# A minibinder on a Scytonema response regulator

We begin with a 67-residue minibinder that lays a loop and two helices against its target, a two-component system response regulator from Scytonema.

Target sequence: MANMIMLKNSEKHELYDRQKLFQNLSGLQVLVIDDNADFLNLMVLILEDYGVTVMTAESANEAIEAIKKFTINLLIIDIVMPDEDGFSLIRKIRTLIIPEKRSIPAIALTALDIDAKHNLALVSGFQIYLNKPVELITLIEKIAKLVDKCTCCK

Starting binder: MSKSSFFNLYLKEKSAEIFLRRVLELLKKDPNSELAKKYKKFFKKFIKDLAGEPISKEIEKLIKKIQ

Predicted complex (target, then binder):
Amino acid sequence: MANMIMLKNSEKHELYDRQKLFQNLSGLQVLVIDDNADFLNLMVLILEDYGVTVMTAESANEAIEAIKKFTINLLIIDIVMPDEDGFSLIRKIRTLIIPEKRSIPAIALTALDIDAKHNLALVSGFQIYLNKPVELITLIEKIAKLVDKCTCCK
Amino acid sequence: MSKSSFFNLYLKEKSAEIFLRRVLELLKKDPNSELAKKYKKFFKKFIKDLAGEPISKEIEKLIKKIQ
Repeated sequence: MANMIMLKNSEKHELYDRQKLFQNLSGLQVLVIDDNADFLNLMVLILEDYGVTVMTAESANEAIEAIKKFTINLLIIDIVMPDEDGFSLIRKIRTLIIPEKRSIPAIALTALDIDAKHNLALVSGFQIYLNKPVELITLIEKIAKLVDKCTCCK
Repeated sequence: MSKSSFFNLYLKEKSAEIFLRRVLELLKKDPNSELAKKYKKFFKKFIKDLAGEPISKEIEKLIKKIQ
């Protein structure tokens, strides 16, 4: 049982949101793809705190290898990477032979400033497009929404 | 324009505050857990990357409490 401390209203809201998000995210397997090792380390730290199993890849090639080898429930992909970018990567993923791997939900999370609403063909293959720097709560809530663990909808 | 790659690339200031409050909570509750050790290691990197950057009084106060 969590040890509840009397908190300010804003701190109390954050505590309730965290418990709800943990319930939705615990046991989820996520692959984060970004050539920035510091960003990957931060994402591992934050997501593991919500019970997520986090795998990382620093390149498109590493990402494809991980997708083929492991069970992955969600992808977080940076667009700007050396050699092969995230747009090219997501197109490769969407053509994989195994249907379960081909259809993994994907979030683009990148500093590349693009208006996804007006570039639907370019961002095709991603369910959500987010810009860095990110609000942690927004990212976590978007992940939870994509993987919704509502048992009543089965 | 911010000069820090940390805040420009990773976290908005409110999210950095949330991270630091979590570090304090983990260190208070179970300082020897693997999770607390991982958070403290990244906190050291966080402080190094913040050197010379303008930060809010709230973030400055949280950093002092952790140290």

Every structure and binding outcome here comes from a prediction model, and none is measured.

The binder's loop runs along target residues 133 to 136, with its Tyr10 and Leu11 resting on target Leu42. Its first helix brings Ser15 to target Leu136 and Arg22 to target Asp49. Its second helix follows the target helix carrying Asp38, Leu45 and Glu48.

Every swap is in the binder, and each mutant is compared with the best design so far, the reference.

## The first helix and the loop before it

Our first mutant is Ser15→Gly/Leu35→Val/Lys38→Ile. Ser15 hydrogen-bonds to target Glu135 and the Leu136 backbone, Leu35 grazes target Asp49, and Lys38 forms a salt bridge with target Glu48. After these swaps, the binder is predicted to lose much of its affinity. The model cannot place it reliably. Removing the hydroxyl and the charge probably hurts, but we cannot apportion the blame.

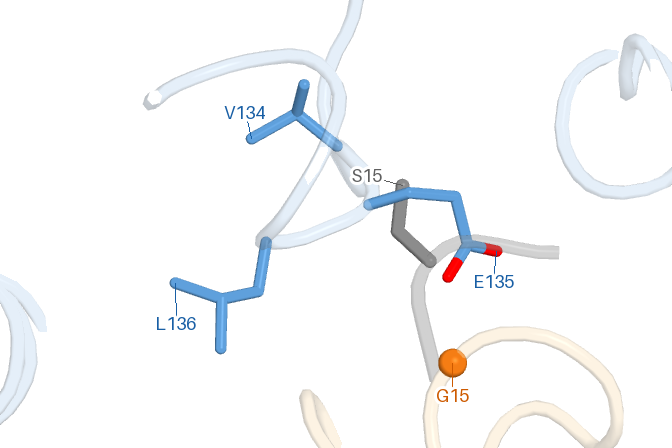
Ser15→Gly beside target Val134, Glu135 and Leu136, with the old side chain gray, the new one orange and target residues blue. Here and below, any dashes link polar atoms that lie close in one sampled model; only those that persist from model to model count as bonds in the text.

Ser15→Tyr changes that hydrogen-bonding serine alone. Following this swap, the complex shows impaired predicted binding. No dependable pose emerges; a ring is plausibly too bulky so near the target's backbone.

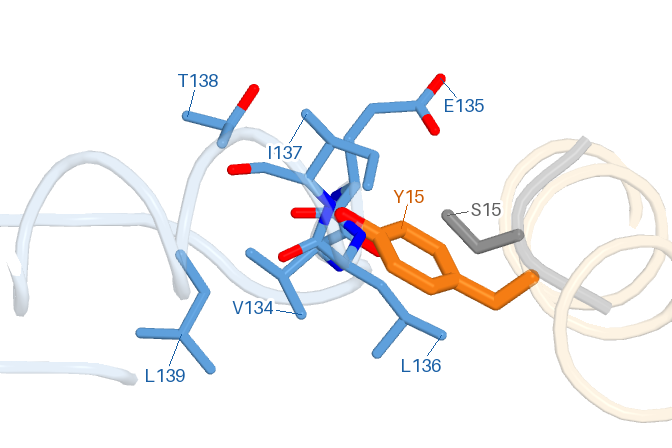
Ser15→Tyr laid onto the earlier pose, near target Glu135 and Leu136.

Leu11→Phe replaces a side chain lying against target Leu42 and Leu136. According to the model, it increases binding, and this mutant becomes the reference. The ring keeps both partners and adds target Ile46 and Val134, suggesting that it fills this hydrophobic patch more completely.

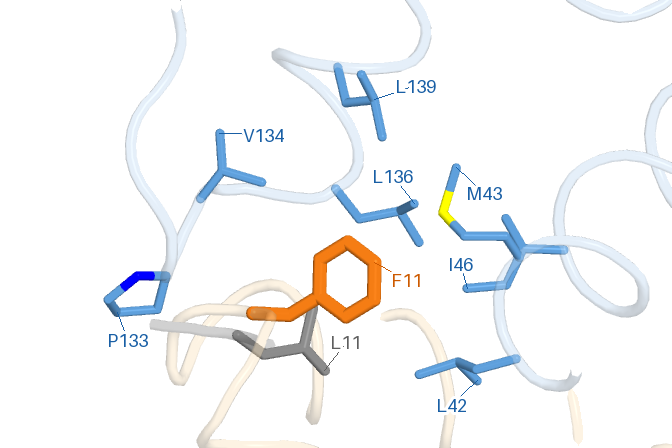
Leu11→Phe among target Leu42, Ile46, Val134 and Leu136.

## The loop and the face around target Leu45

In Leu9→Phe/Phe42→Thr, the old leucine brushes target Lys132 and Pro133, while the old phenylalanine covers target Asn41, Leu42 and Leu45. After these swaps, expected affinity falls below that of the reference. Phe9 remains peripheral, Thr42 reaches only target Leu45, and binder Lys38 loses its salt bridge. A polar threonine may suit this greasy surface poorly.

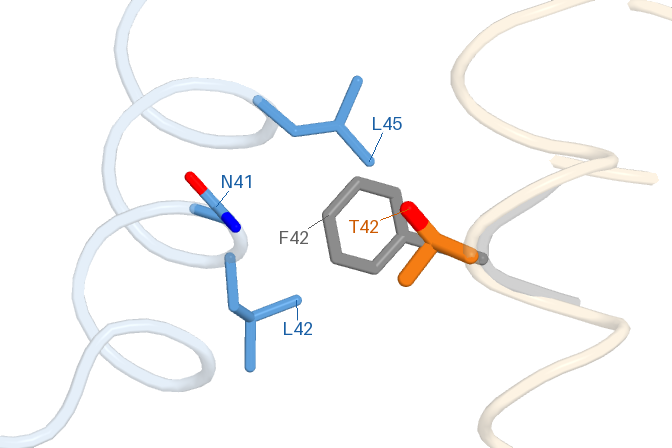
Phe42→Thr opposite target Asn41, Leu42 and Leu45.

Next comes Phe11→Tyr/Ile18→Phe, where Phe11 occupies the hydrophobic patch and Ile18 touches target Tyr16. Following these swaps, modelled binding is about unchanged, so the reference stays. The binder shifts, and Tyr11 has no lasting contact, while Phe18 meets target Tyr50, Leu136, Ile137 and Ile140. A gain at one site may offset a loss at the other.

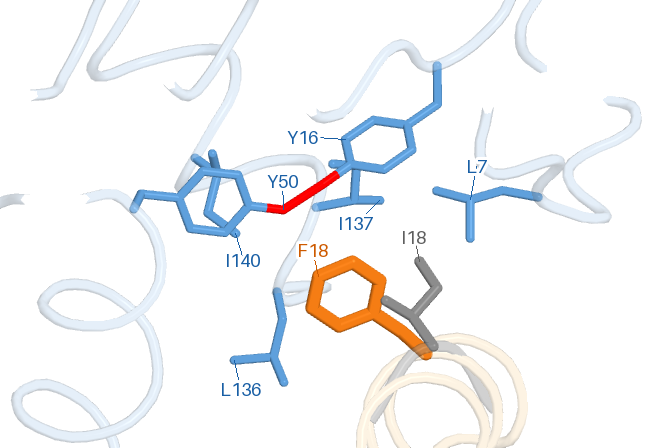
Ile18→Phe with target Tyr16, Tyr50, Leu136, Ile137 and Ile140.

Now take Lys12→Thr/Lys38→Arg/Phe42→Ala. Lys12 lies along target Pro133 to Glu135, Lys38 pairs with target Glu48, and Phe42 covers target Asn41, Leu42 and Leu45. According to the model, the trio strengthens binding, and we carry it forward. Thr12 keeps a backbone hydrogen bond to target Val134 and adds a bond to target Glu135. Arg38 holds the salt bridge and also leans on target Leu45, which Ala42 hardly reaches. These additions may outweigh the missing ring, though no swap is tested alone.

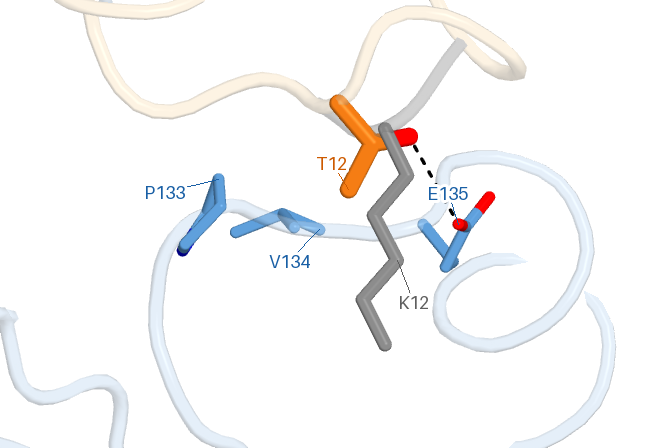
Lys12→Thr alongside target Pro133, Val134 and Glu135.

Arg38→Lys/Tyr39→Phe alters two residues resting on target Leu45; the arginine also pairs with target Glu48, and the tyrosine hydrogen-bonds to target Asp49. After these swaps, the binder shows a predicted loss in affinity. Both new residues still touch the leucine, but both polar links are gone, which likely explains the drop.

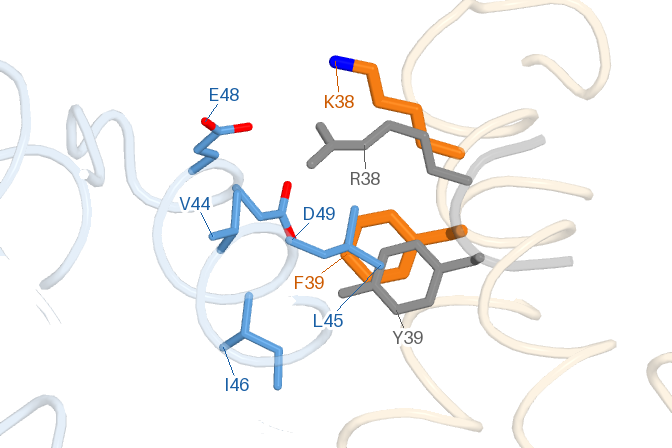
Arg38→Lys/Tyr39→Phe near target Leu45, Glu48 and Asp49.

Phe7→Ala/Tyr39→Phe removes the same hydroxyl, along with a loop ring that has no consistent partner. Following these swaps, computed binding is weaker. The bond to target Asp49 disappears, the binder moves, and its Thr12 loses the backbone bond to target Val134. Both mutants point toward the Tyr39 hydroxyl, although neither isolates it.

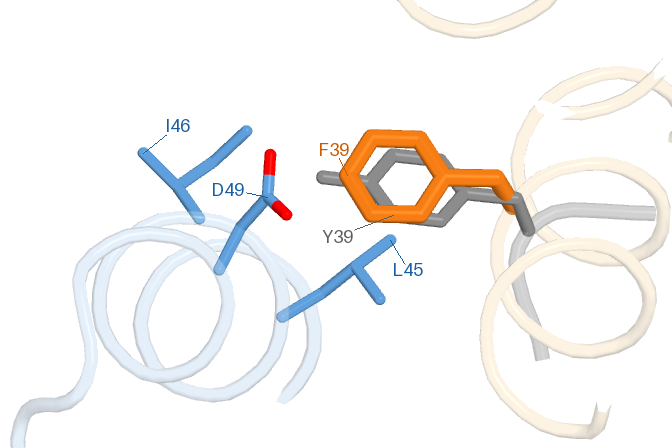
Tyr39→Phe beside target Leu45, Ile46 and Asp49.

Here is Phe11→Tyr by itself, with the old ring now contacting target Phe39, Leu42, Met43, Val134 and Leu136. According to the model, this decreases binding. In a shifted pose, Tyr11 touches only target Pro133, and binder Tyr10 and Thr12 both lose their backbone bonds to target Val134. The hydrophobic patch apparently has no place for a hydroxyl.

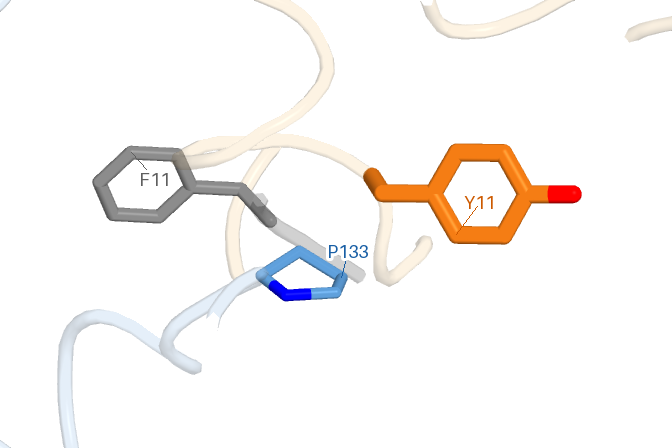
Phe11→Tyr near target Pro133, with the old binder laid onto the new pose.

Phe7→Arg/Leu9→Gly changes two loop residues that make no stable contact with the target. After these swaps, the binder is expected to gain affinity, and it becomes our reference. Arg7 lies against target Leu42, Gly9 skims target Lys132 and Pro133, and binder Tyr10 gains a hydrogen bond to target Asp34. Perhaps glycine's flexibility lets the loop settle, but either swap could be responsible.

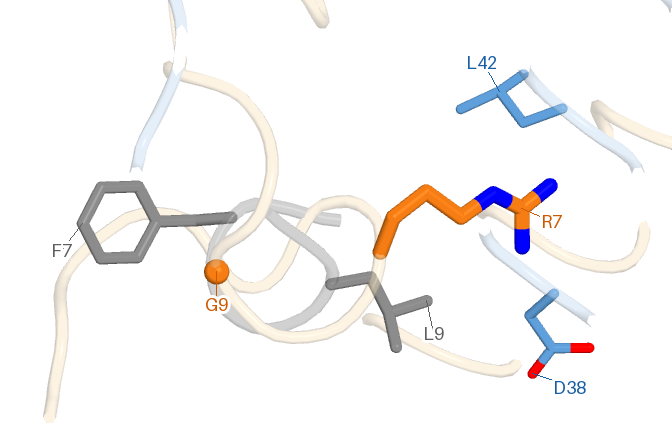
Phe7→Arg/Leu9→Gly with target Asp38 and Leu42, the old binder laid onto the new pose.

## Around target Asp49

Leu35→Arg puts a positive charge where leucine rests against target Asp49. Following this swap, predicted binding is severely impaired. Yet Arg35 forms a salt bridge with that aspartate, and binder Tyr39 gains a bond to the backbone of target Leu45. These contacts do not explain the loss.

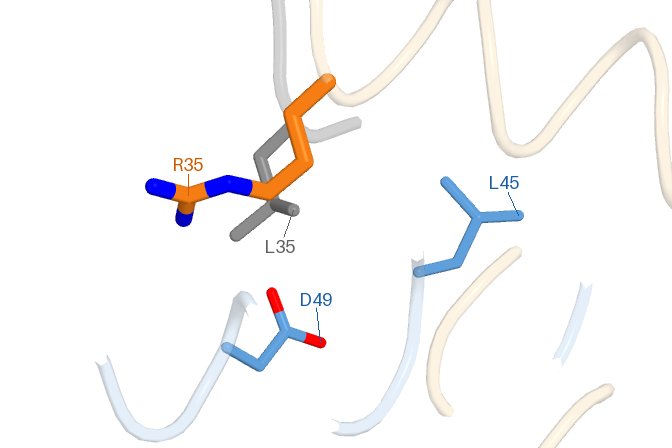
Leu35→Arg beside target Leu45 and Asp49.

Consider Lys14→His/Arg22→Asn/Ala42→Gly. Lys14 touches target Glu135, Arg22 bridges to target Asp49 while lying against target Arg18, and Ala42 grazes target Leu45. According to the model, the combination sharply reduces binding. Its placement is too uncertain to read contacts from. Asparagine cannot keep the salt bridge and glycine tends to loosen helices, so several causes are plausible.

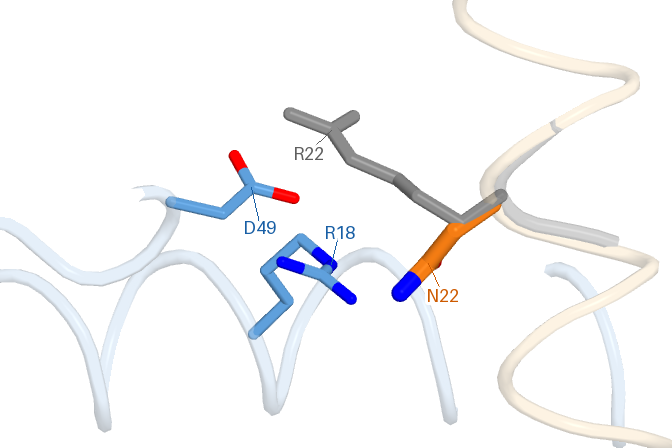
Arg22→Asn laid onto the earlier pose, with target Arg18 and Asp49.

Leu35→Lys again replaces the leucine against target Asp49. After this swap, computed affinity drops far below the reference. A salt bridge forms, but binder Arg22 loses its packing against target Arg18, as does binder Tyr39 against target Asp49. Since arginine fares similarly, leucine may help hold the binder's helices in place in a way that charged side chains cannot.

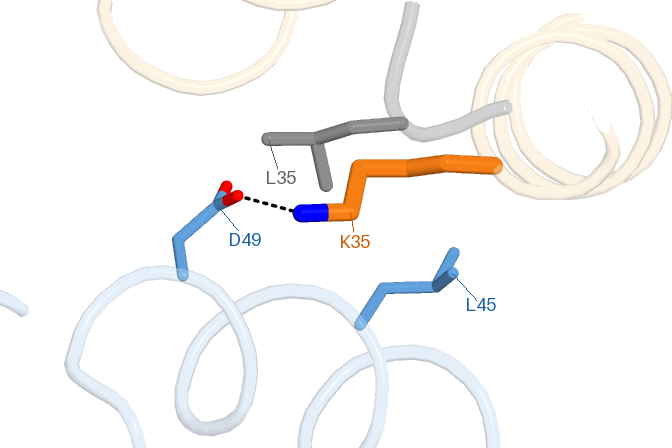
Leu35→Lys beside target Leu45 and Asp49.

## Along target Pro133 to Ile137

In Ser15→Arg/Arg21→Lys, the old serine bonds to the backbone of target Val134 and Leu136, while Arg21 only just reaches target Glu14. Following these swaps, the modelled complex binds far more weakly. No reliable pose appears, as with every Ser15 replacement we have seen, which makes the serine's loss the likelier cause.

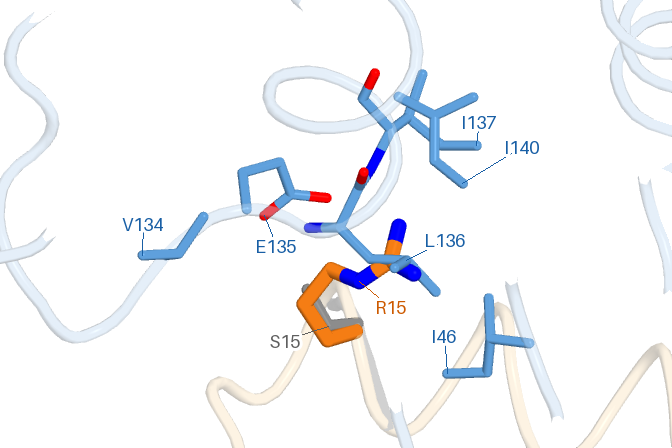
Ser15→Arg laid onto the earlier pose, near target Val134, Glu135 and Leu136.

Thr12→Pro changes a residue that touches target Pro133 and Glu135 and pairs backbones with target Val134. According to the model, it lowers binding. Pro12 touches target Val134 and Glu135, but the backbone bond is gone and the binder shifts. Proline has no amide hydrogen to donate, which probably undoes the pairing.

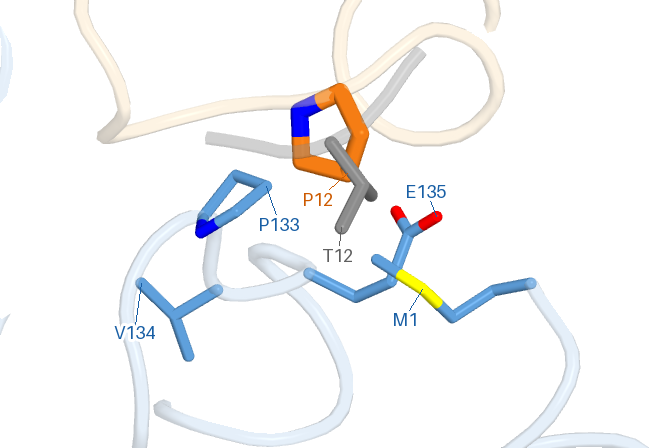
Thr12→Pro alongside target Pro133, Val134 and Glu135.

In Arg7→Phe/Ile18→Val, the old residues rest on target Leu42 and Ile137, respectively. After these swaps, the binder shows a predicted gain in affinity, and we keep both. Each new residue retains its partner. Binder Ser5 picks up target Pro133, while binder Phe6 and Phe19 leave target Leu42. The contacts offer no clear reason for the gain.

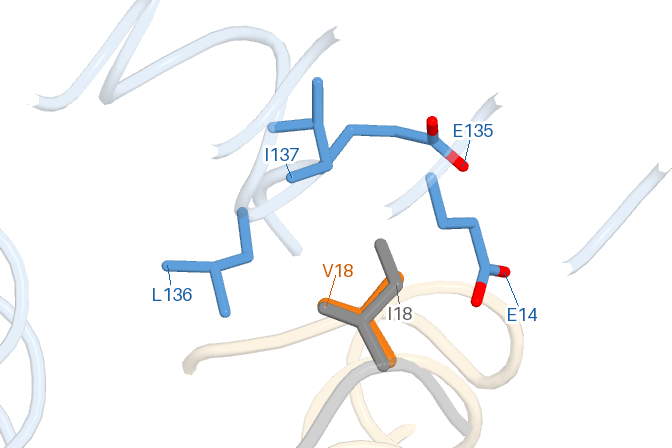
Ile18→Val with target Glu14, Glu135, Leu136 and Ile137.

## The whole interface

That last mutant is our best design, with a confidently modelled interface and predicted binding far better than the start. It carries Leu9→Gly/Leu11→Phe/Lys12→Thr/Ile18→Val/Lys38→Arg/Phe42→Ala, with position 7 back at phenylalanine.

Final binder: MSKSSFFNGYFTEKSAEVFLRRVLELLKKDPNSELAKRYKKAFKKFIKDLAGEPISKEIEKLIKKIQ

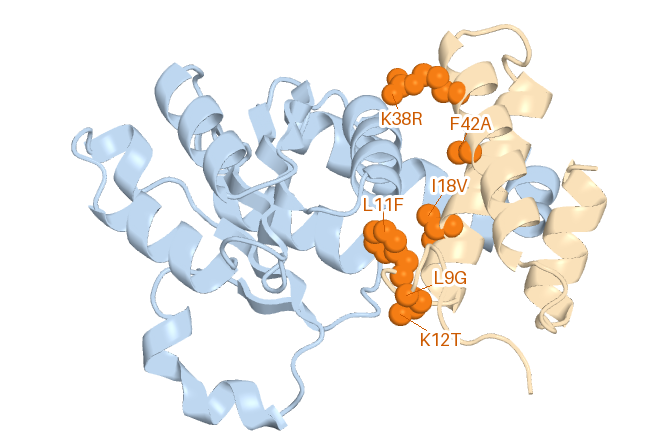
The final complex, target pale blue and binder pale orange, with side chains that differ from the start as orange spheres.

So what does this target want? In the binder's loop, the predictions favor phenylalanine at 11 for the hydrophobic patch around target Leu42 and Leu136, flanked by Tyr10 and Thr12, whose backbones pair with target Val134. They also favor a small hydrogen-bonding serine at binder position 15.

Along the binder's helices, they favor leucine at 35 and side chains that combine packing with a polar link: Arg22 and Tyr39 for target Asp49, and Arg38 for target Glu48. The evidence for those three comes from combined swaps, as does that for Gly9, Val18 and Ala42.

The predictions argue against a hydroxyl on the ring at binder position 11, proline at 12, bulk at 15 and a positive charge at 35, even when that charge makes a salt bridge.